Researcher: The target is an HMA domain-containing protein from Pseudomonadota, possibly just one domain of it, and the binder is an antibody Fv.

Target sequence: MYHLNVEDVTCGHCAATVEKAVKAADPKAKVAVNLEAKTASIESDIGPDVFIAAIEDAGYRASFKKSCCSHVD

Starting design: VH: QVQLVQSGAEVKKPGASVKVSCKASGYTFTRGILHWVRQAPGQGLEWMGRILPFSGSTKYAPRLQDRVTMTRDTSTSTVYMELSSLRSEDTAVYYCARSFIFSLDYWGQGTTVTVSS VL: DVVMTQSPLSLPVTLGQPASISCKSSQSIDDDDGDNFLNWFQQRPGQSPRRLIYWISNRASGVPDRFSGSGSGTDFTLKISRVEAEDVGVYYCMQRGGSRITFGQGTRLEIK

The two are predicted to dock like this:
Amino acid sequence: MYHLNVEDVTCGHCAATVEKAVKAADPKAKVAVNLEAKTASIESDIGPDVFIAAIEDAGYRASFKKSCCSHVD
Amino acid sequence: QVQLVQSGAEVKKPGASVKVSCKASGYTFTRGILHWVRQAPGQGLEWMGRILPFSGSTKYAPRLQDRVTMTRDTSTSTVYMELSSLRSEDTAVYYCARSFIFSLDYWGQGTTVTVSS
Amino acid sequence: DVVMTQSPLSLPVTLGQPASISCKSSQSIDDDDGDNFLNWFQQRPGQSPRRLIYWISNRASGVPDRFSGSGSGTDFTLKISRVEAEDVGVYYCMQRGGSRITFGQGTRLEIK
């Protein structure tokens, strides 16, 4: 599991759009958007690079949120 | 093993176009990002752009945006970079490279493109 | 855009001696924004670049432990504890901001 910062996510519609972009890249991904924290939590076999690019293509800025549990092999 | 194998060297005249291929193997093609980076003789590395193979979506370096097109063929796990309206300063080695966790972990062998009058 | 500036641009080193290469970014790499993590690449004469260091300080597979990376904010360093003949080549730092990638101009390491 890893976390992305997702700028400009201010409402439920924005969250749904981000979730749809993630699911388009990996239908098996588990994604949750936290509007208050402006984060997306993603569980997937795909690296964060792909999801950041997919979210950018949907019109939102995204970046990797570094944390103690963010190691991806 | 992850491999990126590029098409062979090209010699072109000014004003022509070139299309370079990069065939990926050893990983799920649609789950990665491919970048193109070029290097003029004696010069450093210049990022040209990237493509998302799952969607075909592209982002290009602003300096090249009017002349570069990147495409992919998922059935052959291949990406293409086409540069049009070639000039002598486009003479370079062109690399494809895979992005993983904000790094370029695998690089193709390079394709030399020479533009001469 | 973020500009990555390397120094020195030319680095002659005696075999067995340490080498240090600096890379400075024009904008700070924030603690929580992993997109700006710094990478180091080696390009030996006539070869494609290969990854040495990712995420500032992590050695890529197959890279000898004489290579190390460090830094934070805008200032980053690649160190080679004891230079060997196969280390000749050009070293590039790279950072990623969003979808865009920026390389330093390169440091040519030579044996004197």
């Amino acid at each position: 599991m890893y976390h992305l910062n997702v700028e400009d996510v201010t409402c439920g519609h924005c969250a749904a759009t981000v979730e749809k972009a993630v699911k388009a890249a990996d239908p098996k991904a588990k994604v949750a958007v936290n509007l208050e924290a402006k984060t997306a939590s993603i569980e997937s076999d795909i690296g964060p690079d792909v999801f950041i690019a997919a979210i950018e293509d949907a019109g939102y800025r995204a970046s990797f949120k570094k944390s103690c549990c963010s190691h991806v092999d | 093993q992850v491999q990126l194998v590029q098409s062979g060297a090209e010699v072109k005249k000014p004003g022509a176009s070139v299309k370079v291929s990069c065939k990926a193997s050893g990983y799920t093609f649609t789950r990665g990002i491919l970048h193109w980076v070029r290097q003029a003789p004696g010069q450093g590395l210049e990022w040209m752009g990237r493509i998302l193979p799952f969607s075909g979506s592209t982002k290009y370096a602003p300096r090249l945006q009017d002349r570069v097109t990147m495409t992919r063929d998922t059935s052959t796990s291949t990406v293409y970079m086409e540069l049009s309206s070639l000039r002598s300063e486009d003479t370079a080695v062109y690399y494809c490279a895979r992005s993983f966790i904000f790094s370029l972990d695998y690089w193709g062998q390079g394709t030399t493109v020479t533009v001469s009058s | 855009d973020v500009v990555m500036t390397q120094s020195p641009l030319s680095l002659p080193v005696t075999l067995g001696q340490p080498a240090s290469i600096s890379c400075k970014s024009s904008q700070s790499i924030d603690d929580d924004d992993g997109d700006n993590f710094l990478n180091w690449f080696q390009q030996r004469p006539g070869q494609s670049p290969r990854r040495l260091i990712y995420w500032i300080s992590n050695r890529a597979s197959g890279v000898p432990d004489r290579f190390s990376g460090s830094g934070s904010g805008t200032d980053f360093t690649l160190k080679i504890s004891r230079v060997e003949a196969e280390d000749v080549g050009v070293y590039y730092c790279m950072q990623r901001g969003g979808s865009r990638i920026t390389f330093g101009q390169g440091t040519r390491l030579e044996i004197k």

How does this design sit on the target?

Modeller: Every structure and outcome here is computed, and none has been checked by experiment. Residues are numbered sequentially along each chain, without an antibody numbering scheme.

The heavy-chain CDR-H3 loop gathers around target D49, hydrogen bonding to it through S99 and the backbone of F100, I101 and F102, while light-chain R96 adds a salt bridge. Heavy-chain I33, L52 and F54 lie against the target's helices, and heavy-chain R31 and R50 pair with target D26 and D57, respectively. Light-chain D35 meets target S63 and F64, and light-chain S99 hydrogen bonds to target E56.

Researcher: Taking that as the parent, what does light-chain D33G do?

Modeller: The mutant scores about level with the parent, which stays. This CDR-L1 aspartate only grazes target N5, S63 and F64, and glycine makes no lasting contact, so the side chain appears to contribute little.

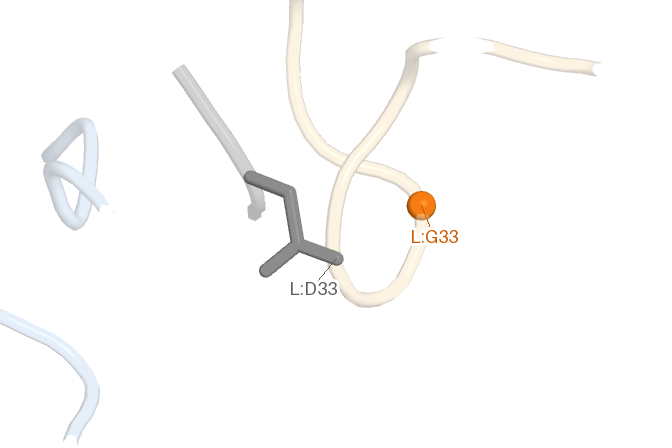
Light-chain D33G, with the old binder laid onto the new pose, the old side chain gray and the new orange; target residues, blue in close-ups, are too distant to be drawn here. These views use one predicted model apiece and draw its polar contacts as dashes; the discussion ignores those that don't recur across predictions.

Researcher: And heavy-chain S57K?

Modeller: It scores far below the parent and is dropped. The CDR-H2 serine hydrogen bonds to target D57. Lysine could in principle pair with that aspartate, but the mutant has no reliable placement on the target. Perhaps a short hydroxyl group fits where a long charged chain cannot.

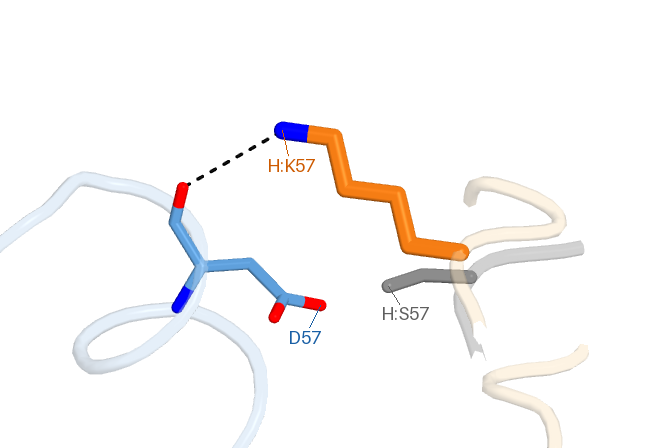
Heavy-chain S57K beside target D57.

Researcher: What about heavy-chain I33D/light-chain D32G?

Modeller: That pair comes out far behind in the prediction, so neither mutation stays. Heavy-chain I33, in CDR-H1, rests on target D49 and V50, while light-chain D32 has no stable contact. The mutant's pose is uncertain. Putting a negative charge beside target D49 is the likelier problem, although the two mutations are not separated.

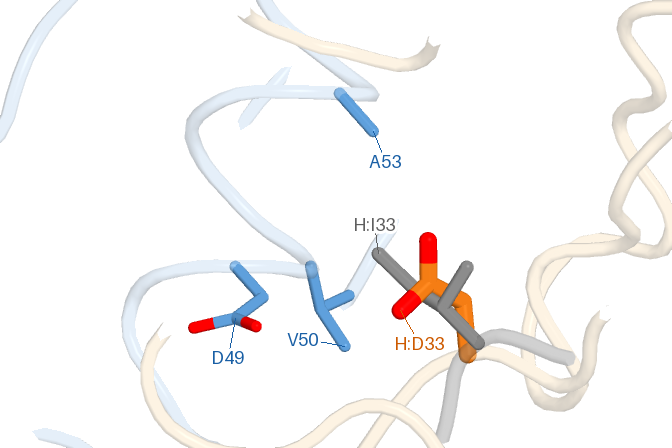
Heavy-chain I33D with target D49, V50 and A53.

Researcher: How does heavy-chain F54W fare?

Modeller: Far below the parent, which keeps its phenylalanine. That CDR-H2 ring lies on target A24, A25 and V50, a patch of small nonpolar side chains. With tryptophan, no dependable complex emerges, which suggests that the larger ring does not fit there.

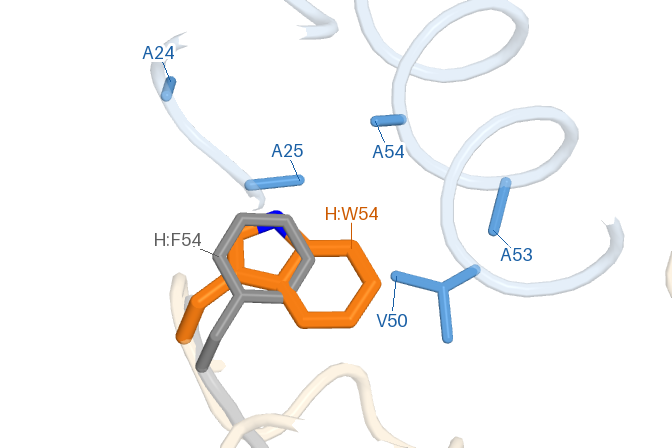
Heavy-chain F54W among target A24, A25, V50, A53 and A54.

Researcher: What happens with heavy-chain I101N/light-chain G34Y?

Modeller: This mutant comes out ahead in the prediction and becomes the parent. Heavy-chain N101 keeps the backbone hydrogen bond to target D49 but loses isoleucine's packing against target V72. Light-chain Y34 brushes target S63 and F64, where glycine brushed only the latter. These contacts do not explain the gain, and neither mutation can be credited alone.

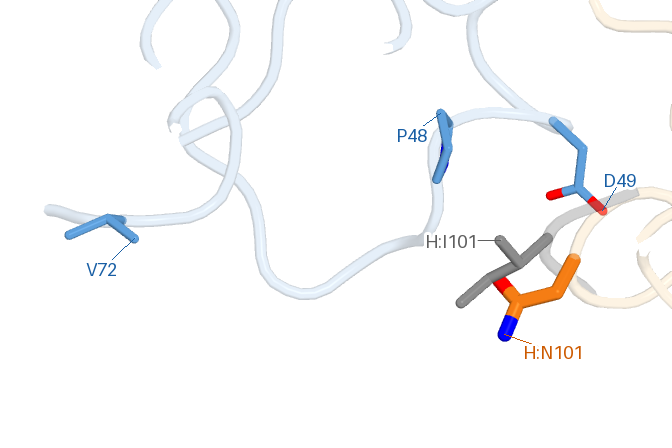
Heavy-chain I101N with target P48, D49 and V72.

Researcher: And heavy-chain I33W/T58Y?

Modeller: It falls far behind in the prediction, and the parent stands. Heavy-chain I33 sits against target D49 and V50, whereas heavy-chain T58 makes no consistent contact. The mutant cannot be placed with confidence. Crowding by tryptophan is plausible, and both mutants that replace this isoleucine fare badly, but each carries a second mutation.

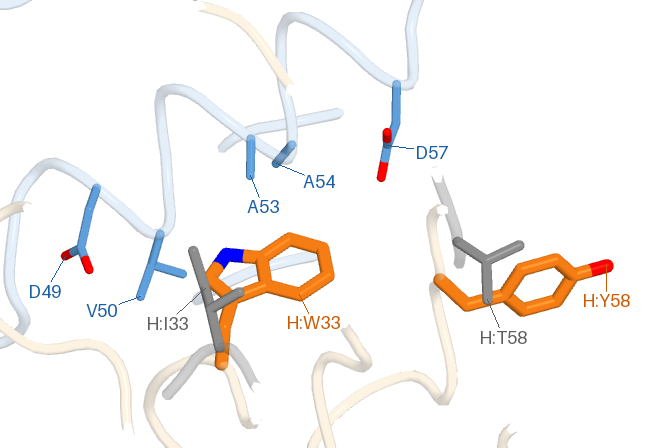
Heavy-chain I33W/T58Y with target D49, V50, A53, A54 and D57.

Researcher: What does light-chain D35N do?

Modeller: The prediction hardly moves, so the aspartate stays. It lies against target S63 and F64, while asparagine only skims target K66. Giving up that packing at no clear cost suggests that this CDR-L1 contact is dispensable.

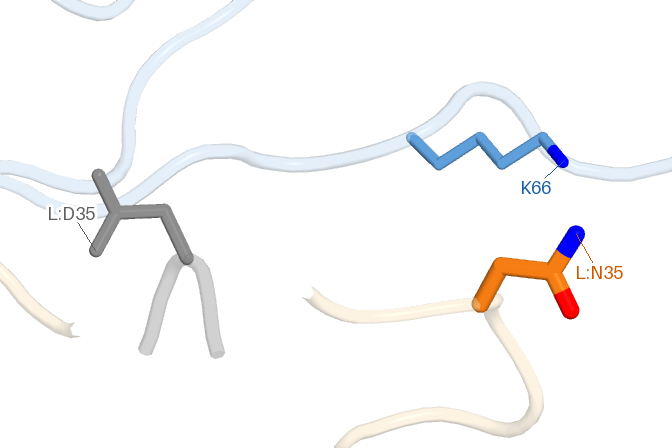
Light-chain D35N near target K66, with the old binder laid onto the new pose.

Researcher: How about heavy-chain R31A?

Modeller: It scores above the parent and is carried forward. In the parent, this CDR-H1 arginine forms a salt bridge with target D45, rather than D26 as at the start, and leans on target I46. Alanine keeps only the I46 contact. A salt bridge that shifts between partners may not repay the cost of ordering and desolvating a long side chain.

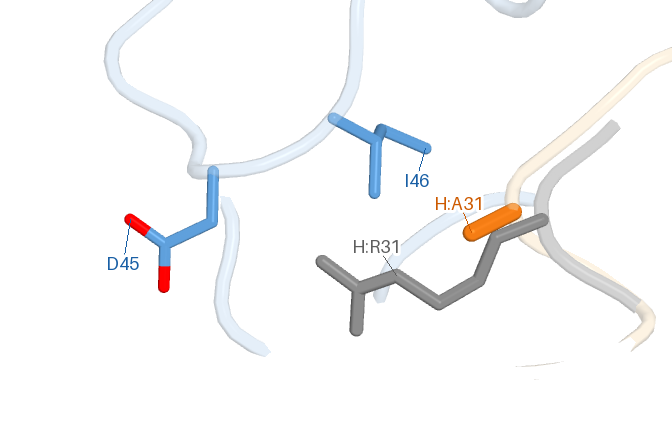
Heavy-chain R31A beside target D45 and I46.

Researcher: And heavy-chain A31H/N101Q?

Modeller: Roughly a tie, and the parent is retained. Histidine rests on target I46 just as alanine does. Heavy-chain N101 has only glancing contact with target G47, P48 and D49 in this parent, and glutamine restores the backbone hydrogen bond to D49. That brings no net gain, though the two mutations could be offsetting each other.

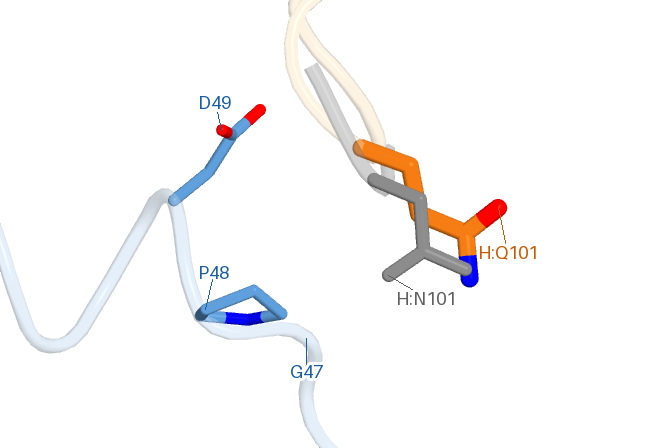
Heavy-chain N101Q with target G47, P48 and D49.

Researcher: What comes of heavy-chain L52K?

Modeller: The mutant scores far below the parent and is discarded. This CDR-H2 leucine covers target A53, and lysine leaves the complex without a trustworthy pose. The likely reason is that a charge is costly to bury against a nonpolar stretch of helix, even with aspartates nearby.

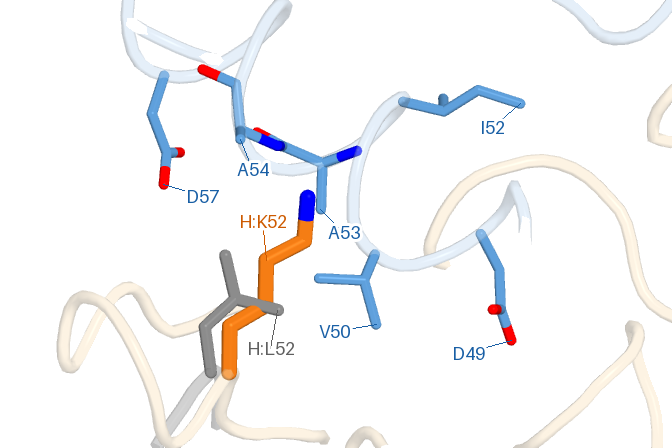
Heavy-chain L52K laid onto the parent's pose, with target D49, V50, I52, A53, A54 and D57.

Researcher: What about heavy-chain F102V/light-chain D33S?

Modeller: It comes out behind in the prediction and is not kept. Heavy-chain F102 nestles against target P48, D49, I52 and F64, with a backbone hydrogen bond to D49. Valine scarcely reaches that aspartate, although heavy-chain S103 gains a hydrogen bond to it. Light-chain S33 grazes target F64, where D33 had no lasting contact. Since light-chain D33G was neutral, losing the ring is the probable cause.

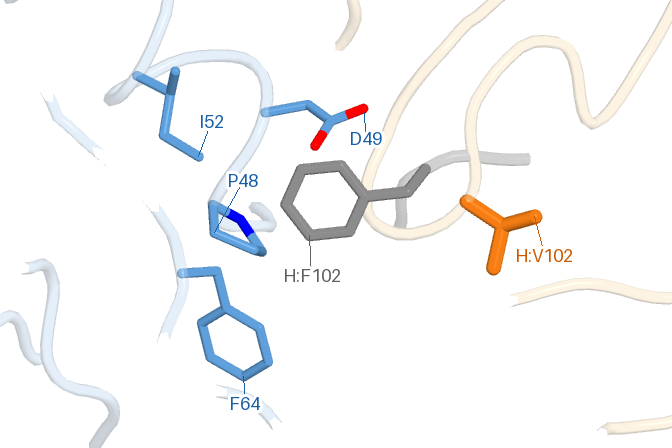
Heavy-chain F102V with target P48, D49, I52 and F64.

Researcher: How does heavy-chain N101F/light-chain Y34Q compare?

Modeller: It scores above the parent and replaces it. Where asparagine made only light contact, heavy-chain F101 presses on target P48, F64 and V72 and forms the backbone hydrogen bond to target D49. Light-chain position 34 trades a faint contact with target S63 for one with K66. The added nonpolar packing probably helps, though the pair does not isolate it.

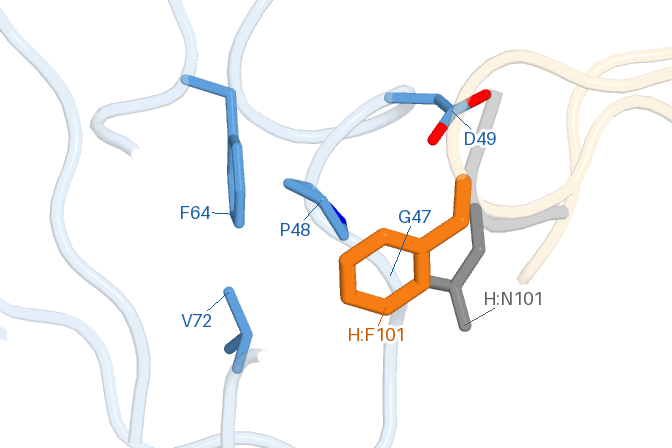
Heavy-chain N101F with target G47, P48, D49, F64 and V72.

Researcher: And heavy-chain S99Y/F102V?

Modeller: That lands far below the parent, so both mutations are left out. Heavy-chain S99 hydrogen bonds to target D49, whereas tyrosine merely lies against it. Valine keeps the backbone hydrogen bond to D49 but loses the ring's packing against target P48, D49, I52 and F64. The drop is steeper than for the earlier F102V mutant, hinting that the serine matters too, though the parents differ.

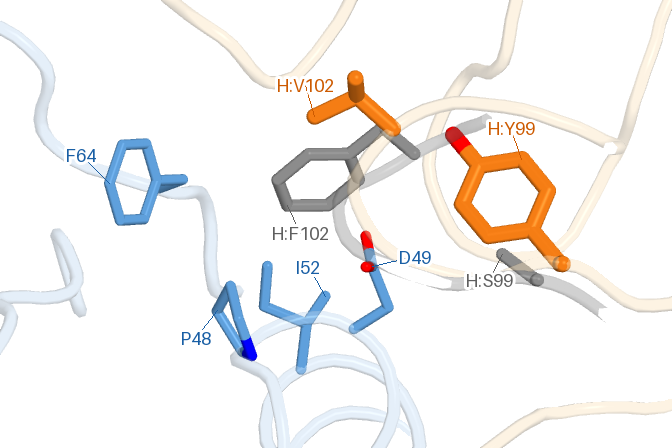
Heavy-chain S99Y/F102V with target P48, D49, I52 and F64.

Researcher: What does heavy-chain F100E/light-chain D35N give?

Modeller: It scores about even with the parent, which remains. Heavy-chain F100 only skims target G47 and D49, and glutamate skims D49 alone. Light-chain N35 still rests on target F64 but loses the aspartate's hydrogen bond to its backbone. Neither original side chain seems essential in this parent.

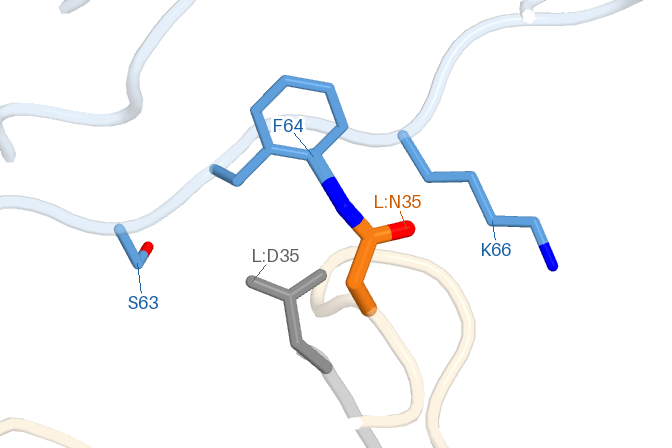
Light-chain D35N with target S63, F64 and K66.

Researcher: And heavy-chain F101Y?

Modeller: Tyrosine comes out ahead in the prediction and is adopted. It keeps the packing against target P48 and V72 and the backbone hydrogen bond to target D49, while leaving target F64 and reaching target Y2 and G47. Its hydroxyl shows no hydrogen bond of its own, so the benefit may come from how the ring is seated.

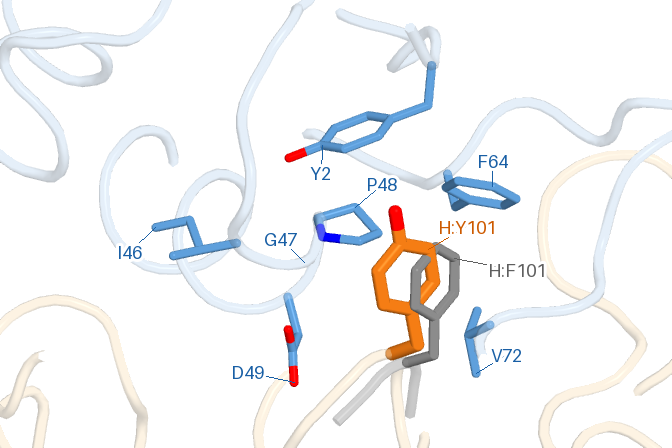
Heavy-chain F101Y with target Y2, I46, G47, P48, D49, F64 and V72.

Researcher: Which design is best overall?

Modeller: That one, which scores far above the start. It carries heavy-chain R31A/I101Y and light-chain G34Q.

Final design: VH: QVQLVQSGAEVKKPGASVKVSCKASGYTFTAGILHWVRQAPGQGLEWMGRILPFSGSTKYAPRLQDRVTMTRDTSTSTVYMELSSLRSEDTAVYYCARSFYFSLDYWGQGTTVTVSS VL: DVVMTQSPLSLPVTLGQPASISCKSSQSIDDDDQDNFLNWFQQRPGQSPRRLIYWISNRASGVPDRFSGSGSGTDFTLKISRVEAEDVGVYYCMQRGGSRITFGQGTRLEIK

Its interface is confidently predicted. The heavy chain still covers the helices and target D49, and heavy-chain F100 now rests on target V72. Light-chain F37 and W55 meet target F64, light-chain Y54 hydrogen bonds to the backbone of target V72, and light-chain R51 forms a salt bridge with target D73.

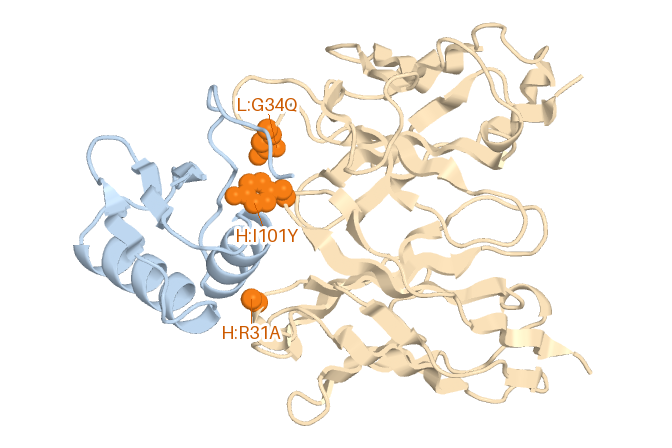
The whole final complex, with the target pale blue, the binder pale orange and side chains that differ from the start as orange spheres.

Researcher: So what does this target want from a binder?

Modeller: The predictions favor polar partners for target D49, surrounded by closely fitted nonpolar packing. Heavy-chain S99, the CDR-H3 backbone and light-chain R96 supply those partners, though the arginine is never varied. Aromatic rings are favored around target P48: phenylalanine at heavy-chain 102 and, best among those tried, tyrosine at heavy-chain 101. Against the helices, the predictions favor keeping heavy-chain I33, L52 and F54 nonpolar and at their present size, a short hydrogen-bonding serine at heavy-chain 57, and alanine over arginine at heavy-chain 31. Light-chain 33 to 35 and heavy-chain 100 look tolerant.

They disfavor lysine at heavy-chain 52 or 57 and tryptophan at heavy-chain 54. On the weaker evidence of paired mutations, they also argue against charge or bulk at heavy-chain 33, a large residue at heavy-chain 99, and shrinking heavy-chain F102.